# A nanobody at the surface of a nucleotidyltransferase domain

The starting design was a 123-residue nanobody against a nucleotidyltransferase domain protein from Lentisphaerae bacterium ADurb.BinA184. All structures here were modeled, and every effect on binding is a prediction drawn from them.

Target: MSQMLNERDIQEIVRRIVEVADPERIILFGSYANGTATEDSDVDLLVVTEALVGPREETVRVRRALDPFRVGFDLILCSTEDFEVRRQAKWHIVYEADKTGRLLYDRRGIQPTGAQRVA

Starting design: QVQLVETGGGLVQAGGSLRLSCVASGGTSNIRMVGWFRQAPGKERDFVAGINWKYGPTYYQDSVKGRFTISRDNAKNTVYLQMNSLKPEDTAVYYCKALILRRGYGYIDADVWGRGTLVTVSS

Numbering is sequential along each chain, not an antibody scheme. The binder's M33, F37, F47, K97 and L99 surrounded W91 in a target loop. CDR2 reached the target's acidic D42, D44, D74 and E96, while G106 in CDR3 paired backbone to backbone with the target strand at L77. Edits always refer to the binder, and each variant was built on the running best.

## The W91 loop and the D74 strand

The first variant combined M33R in CDR1 with K97W in CDR3. Both original residues lay against the target's W91, and M33 also met I93. Were the binder to take on these edits, the predicted result would be a large loss of binding. No reliable pose emerged. Charge or bulk beside W91 may have been responsible, but the edits could not be separated.

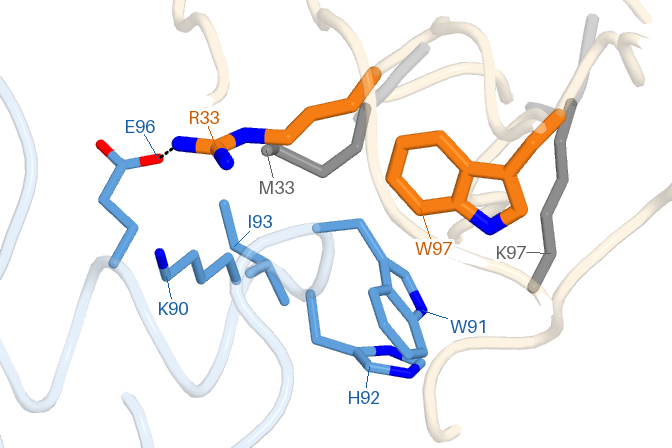
M33R and K97W near the target's W91 and I93, with old side chains gray, new ones orange and target residues blue. In every panel, a dashed line is a polar contact in that particular model; the description keeps to bonds found in a majority of the models.

R32K and G35S both fell in CDR1, where R32 formed a salt bridge with the target's D74 and rested on I93, and G35 grazed W91. The variant was predicted to bind far worse. Again the pose was too uncertain to supply contacts or an explanation.

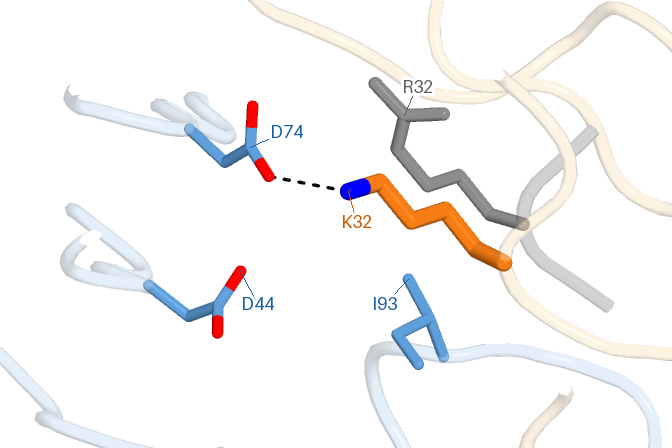
R32K near the target's D44, D74 and I93.

R32K was next paired with L99E, replacing a CDR3 leucine that lay on the target's W91 and H92. Carrying both, the binder was expected to attach more firmly, and this became the running best. K32 kept the arginine's contacts. E99 formed a salt bridge with the target's R86 and hydrogen bonds to H92 and the I93 backbone, suggesting that a carboxylate suited this polar site. The result also cast suspicion on G35S in the previous variant.

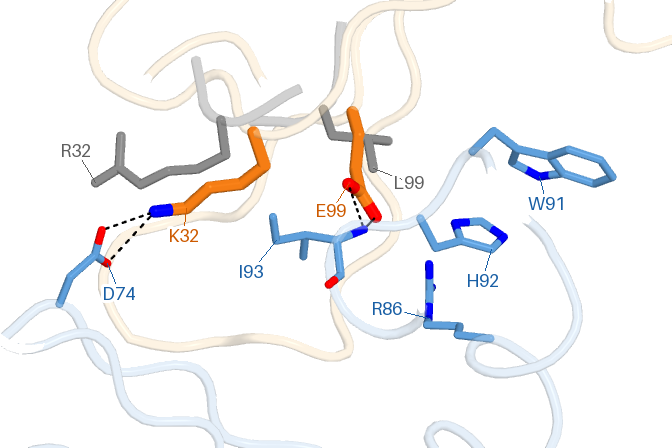
L99E and R32K with the target's D74, R86, H92 and I93.

L101N and G104D changed CDR3, where L101 leaned on the target's I76 and G104 brushed T59 and R63. Following these edits, predicted binding was enhanced, and both were kept. N101 hydrogen-bonded to the target's L75 backbone and K32 gained contact with I76, while D104 only skimmed R56 and T59. Satisfying an exposed strand edge was a plausible cause, though neither edit was tested alone.

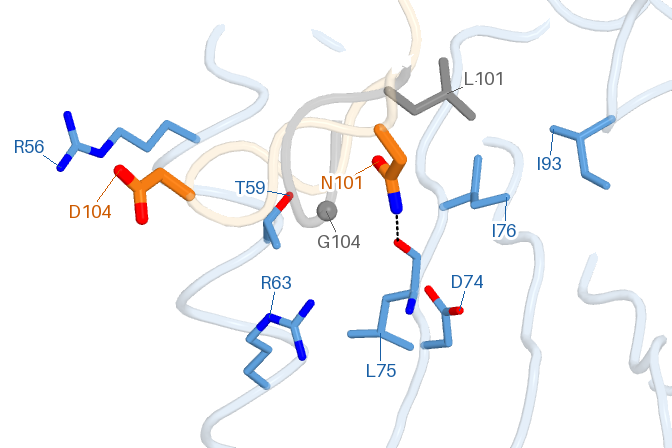
L101N and G104D with the target's T59, R63, L75 and I76.

K32R restored arginine where lysine bridged to the target's D74 and touched I76 and I93. Introduced into this binder, it was a major predicted setback. R32 still reached D74 and added a hydrogen bond to the L75 backbone, but it left I93, and the binder's E99 lost its bridge to R86. The broader guanidinium group probably disturbed the neighboring contacts.

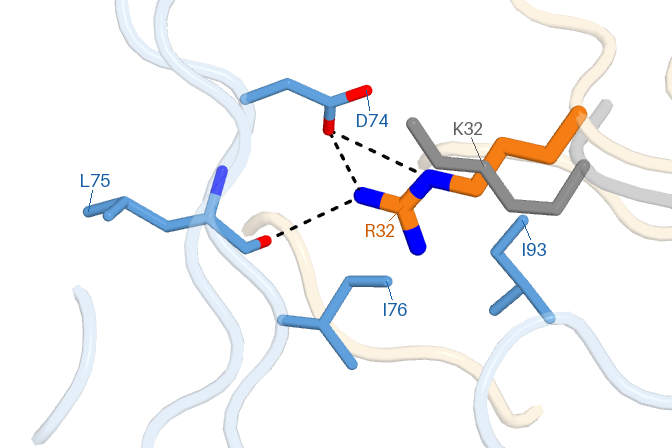
K32R with the target's D74, L75, I76 and I93.

E99D shortened the acid that engaged the target's R86, H92 and I93. Against the running best, modeled binding was far weaker. D99 made neither the salt bridge nor the hydrogen bonds, and the binder's K32, M33 and P57 each lost a contact. With the charge unchanged, insufficient reach was the likely cause.

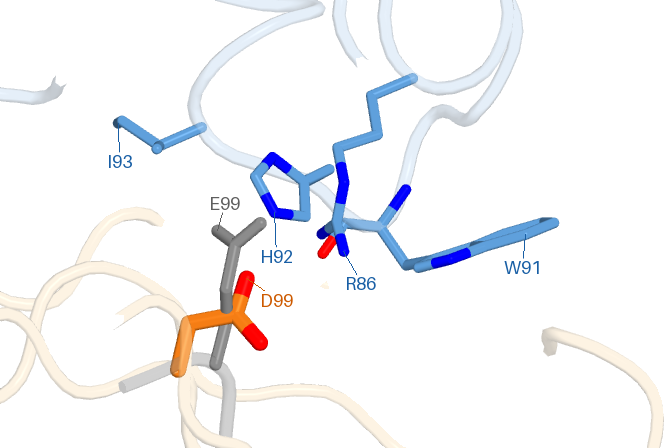
E99D with the target's R86, W91, H92 and I93.

K32I and N101V put branched hydrocarbons in place of the residues bonded to the target's D74 and L75 backbone. Were the binder to adopt them, a loss of binding would be expected. I32 rested on I93 and V101 on I76, but this packing apparently could not replace the two polar links.

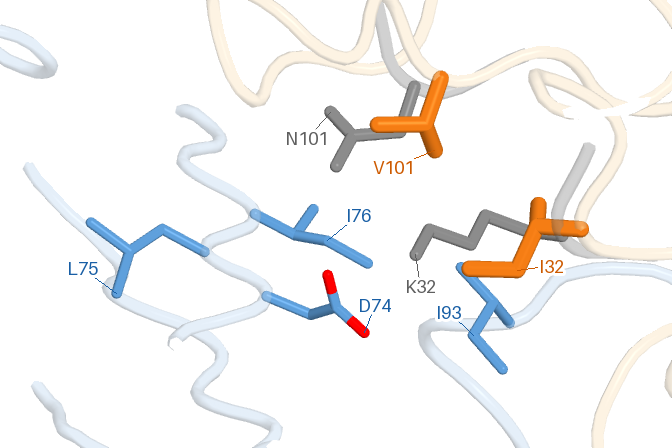
K32I and N101V with the target's D74, L75, I76 and I93.

## E96 and the P55 helix

P57S replaced a CDR2 proline that sat against the target's E96. The variant was predicted to bind better and became the running best. S57 hydrogen-bonded to E96, while the binder's K54 picked up a salt bridge to D44 and Y55 a contact with S31. A hydroxyl probably suited the carboxylate better than a proline ring, and a freer backbone may have helped CDR2 settle.

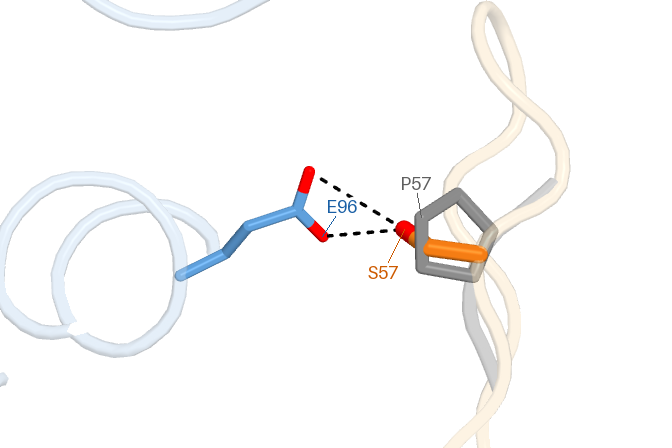
P57S beside the target's E96.

N52T and Y107F altered the CDR2 asparagine that hydrogen-bonded to the target's E96 and the CDR3 tyrosine lying on P55. With both, the binder was expected to attach less firmly. F107 stayed on P55, whereas T52 touched I93 and E96 without the hydrogen bond, and the binder's M33 left I93. The changes around position 52 were the likelier cause.

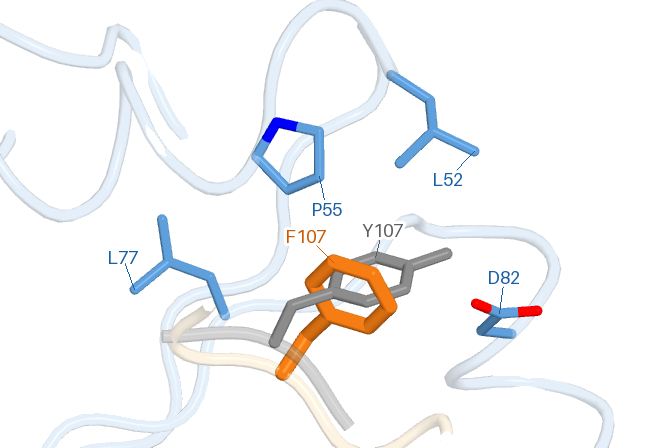
Y107F near the target's L52, P55 and L77.

E99N and Y107W removed the charge facing the target's R86 and enlarged the ring on P55. Following these edits, predicted binding was reduced. N99 retained hydrogen bonds to H92 and the I93 backbone but made no salt bridge, and W107 extended to R56. The missing bridge may have outweighed the added packing.

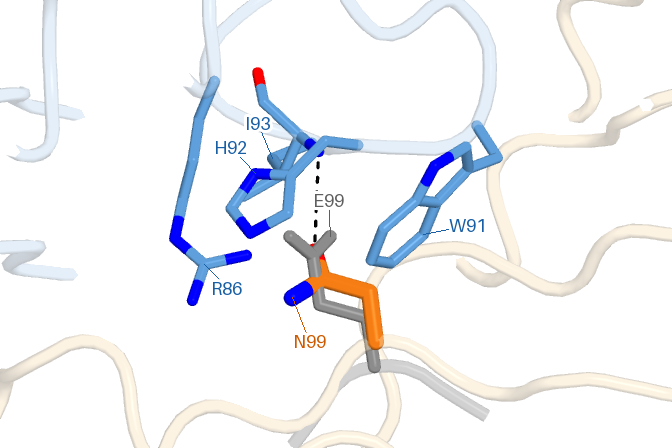
E99N with the target's R86, W91, H92 and I93.

N52M and D109E changed the hydrogen-bond partner of the target's E96 and a CDR3 aspartate at the fringe of R86. Together they were a severe predicted setback. M52 lay on I93 and E96 with no hydrogen bond, and the binder lost its K32 contact with I76 and its N101 bond to L75. E109 stayed peripheral, which pointed toward the methionine.

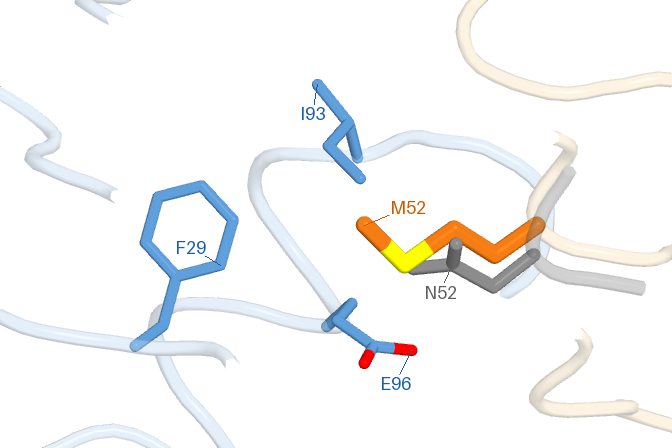
N52M near the target's F29, I93 and E96.

## The acidic patch and the CDR3 rim

R103V and I108V trimmed two CDR3 residues. R103 bridged to the target's D42 but sat near the like-charged R63, and I108 touched I76 and R86. Compared with the running best, predicted binding was about equivalent, and the edits were not kept. Neither valine held a steady contact, although the binder's D104 gained a backbone hydrogen bond with R56. Relief from repulsion may have offset the lost contacts.

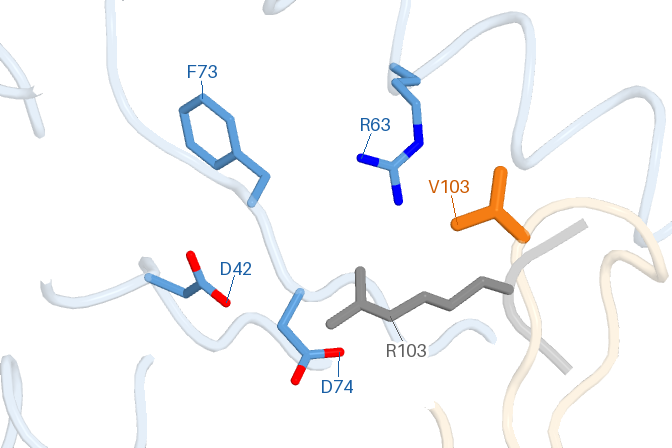
R103V near the target's D42, R63 and D74.

Y55K and Y107L replaced two tyrosines. Y55 covered the target's G30, S31 and D44 and hydrogen-bonded to D44, while Y107 lay on P55. Were the binder to take on this pair, modeled binding would decline. K55 made only glancing contacts despite the acids nearby, and L107 shifted to I76 and paired with the L77 backbone. Losing Y55's ring and hydroxyl seemed the costlier change.

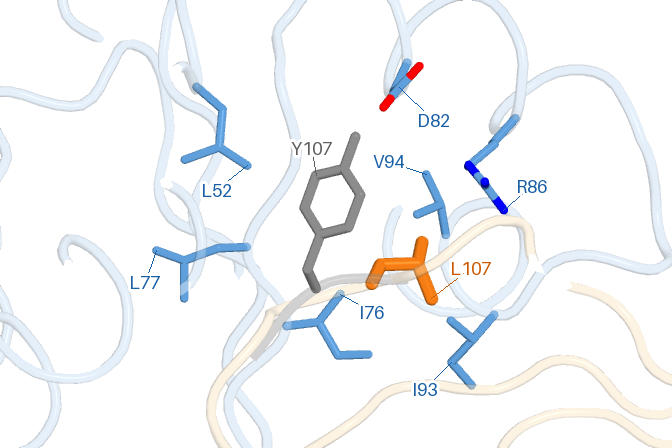
Y107L with the target's I76, L77 and R86.

Y105F came with D109E. Y105 rested on the target's R56 and made a backbone hydrogen bond with T59, while D109 scarcely reached R86. The variant was predicted to bind about as well and was not adopted. F105 kept both contacts, so the hydroxyl looked dispensable. E109 had no steady partner, and N101 lost its L75 bond. The tolerance of D109E here further implicated N52M earlier.

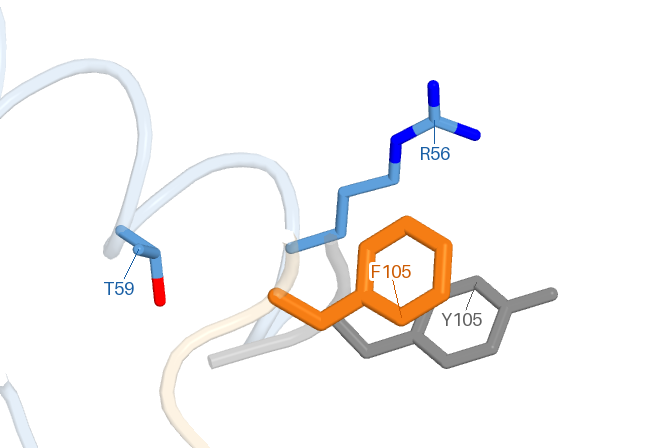
Y105F with the target's R56 and T59.

N52H and R103W placed rings at the positions bonded to the target's E96 and D42. Carrying them, the binder was expected to attach far less firmly. H52, like threonine and methionine before it, touched I93 and E96 without a hydrogen bond, and W103 found no stable contact. Since a variant lacking R103 had been tolerated, position 52 was the stronger suspect, though tryptophan's bulk may have contributed.

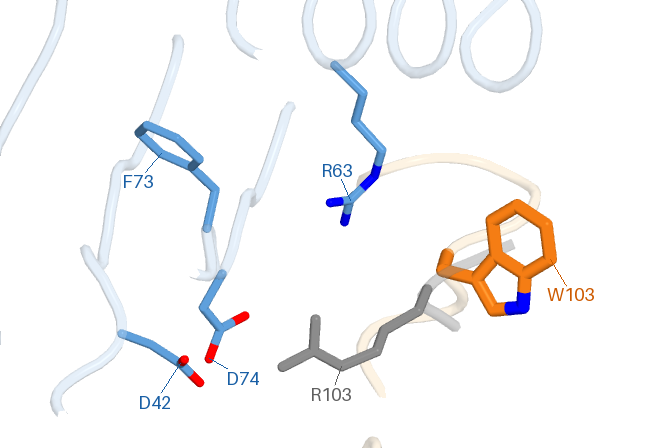
R103W near the target's D42, R63 and F73.

K54V and Y107D changed the CDR2 lysine that bridged to the target's D42, D44 and D74, along with the tyrosine on P55. Following these edits, predicted binding was reduced. D107 still touched P55, but V54 had no lasting partner, and the binder's M33 lost W91. Leaving the acidic patch without this lysine was the likeliest explanation.

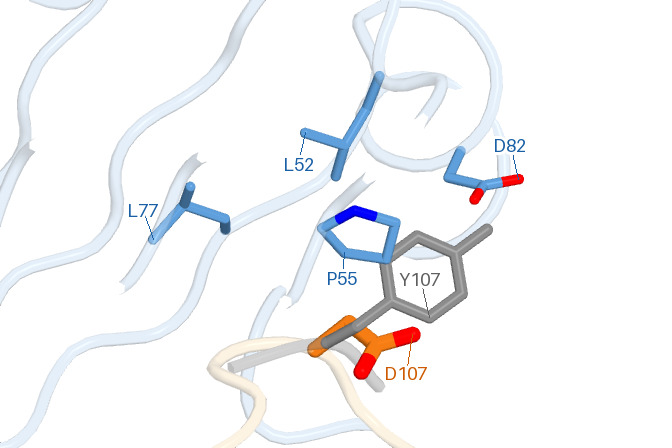
Y107D near the target's L52, P55 and D82.

## What the target favored

The best design overall carried R32K, P57S, L99E, L101N and G104D. It was predicted to bind far better than the start, with a confidently modeled interface.

Final design: QVQLVETGGGLVQAGGSLRLSCVASGGTSNIKMVGWFRQAPGKERDFVAGINWKYGSTYYQDSVKGRFTISRDNAKNTVYLQMNSLKPEDTAVYYCKAEINRRDYGYIDADVWGRGTLVTVSS

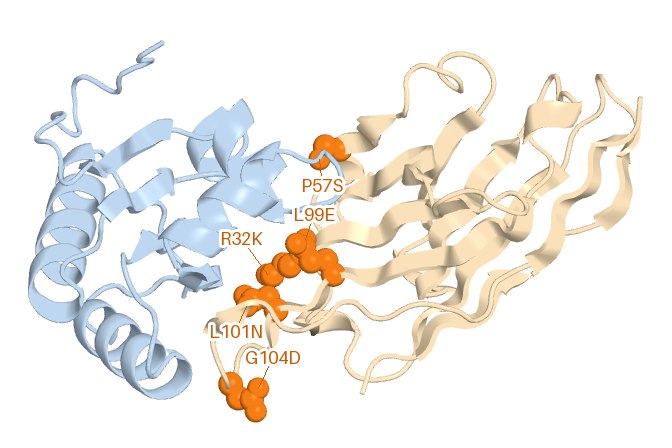
The final complex, with the target pale blue, the binder pale orange and the changed side chains as orange spheres.

The predictions favored well-placed polar groups around a hydrophobic center, where the binder's M33, F37 and F47 cradled the target's W91. The clearest preferences, each supported by a single edit, were lysine over arginine at binder position 32 facing D74, glutamate over aspartate at 99 reaching R86, and serine over proline at 57 beside E96.

Paired edits gave softer support for keeping the binder's N52 on E96, K54 in the acidic patch, Y55 on D44 and N101 at the strand edge. Binder positions 103, 105, 108 and 109 appeared more forgiving. Every variant that replaced Y107 fared worse, but each also disrupted a polar contact elsewhere, so its role remained open. The models argued against adding bulk or charge at 33 and 97, enlarging G35, and trading the polar links to D74 and E96 for hydrophobic packing alone.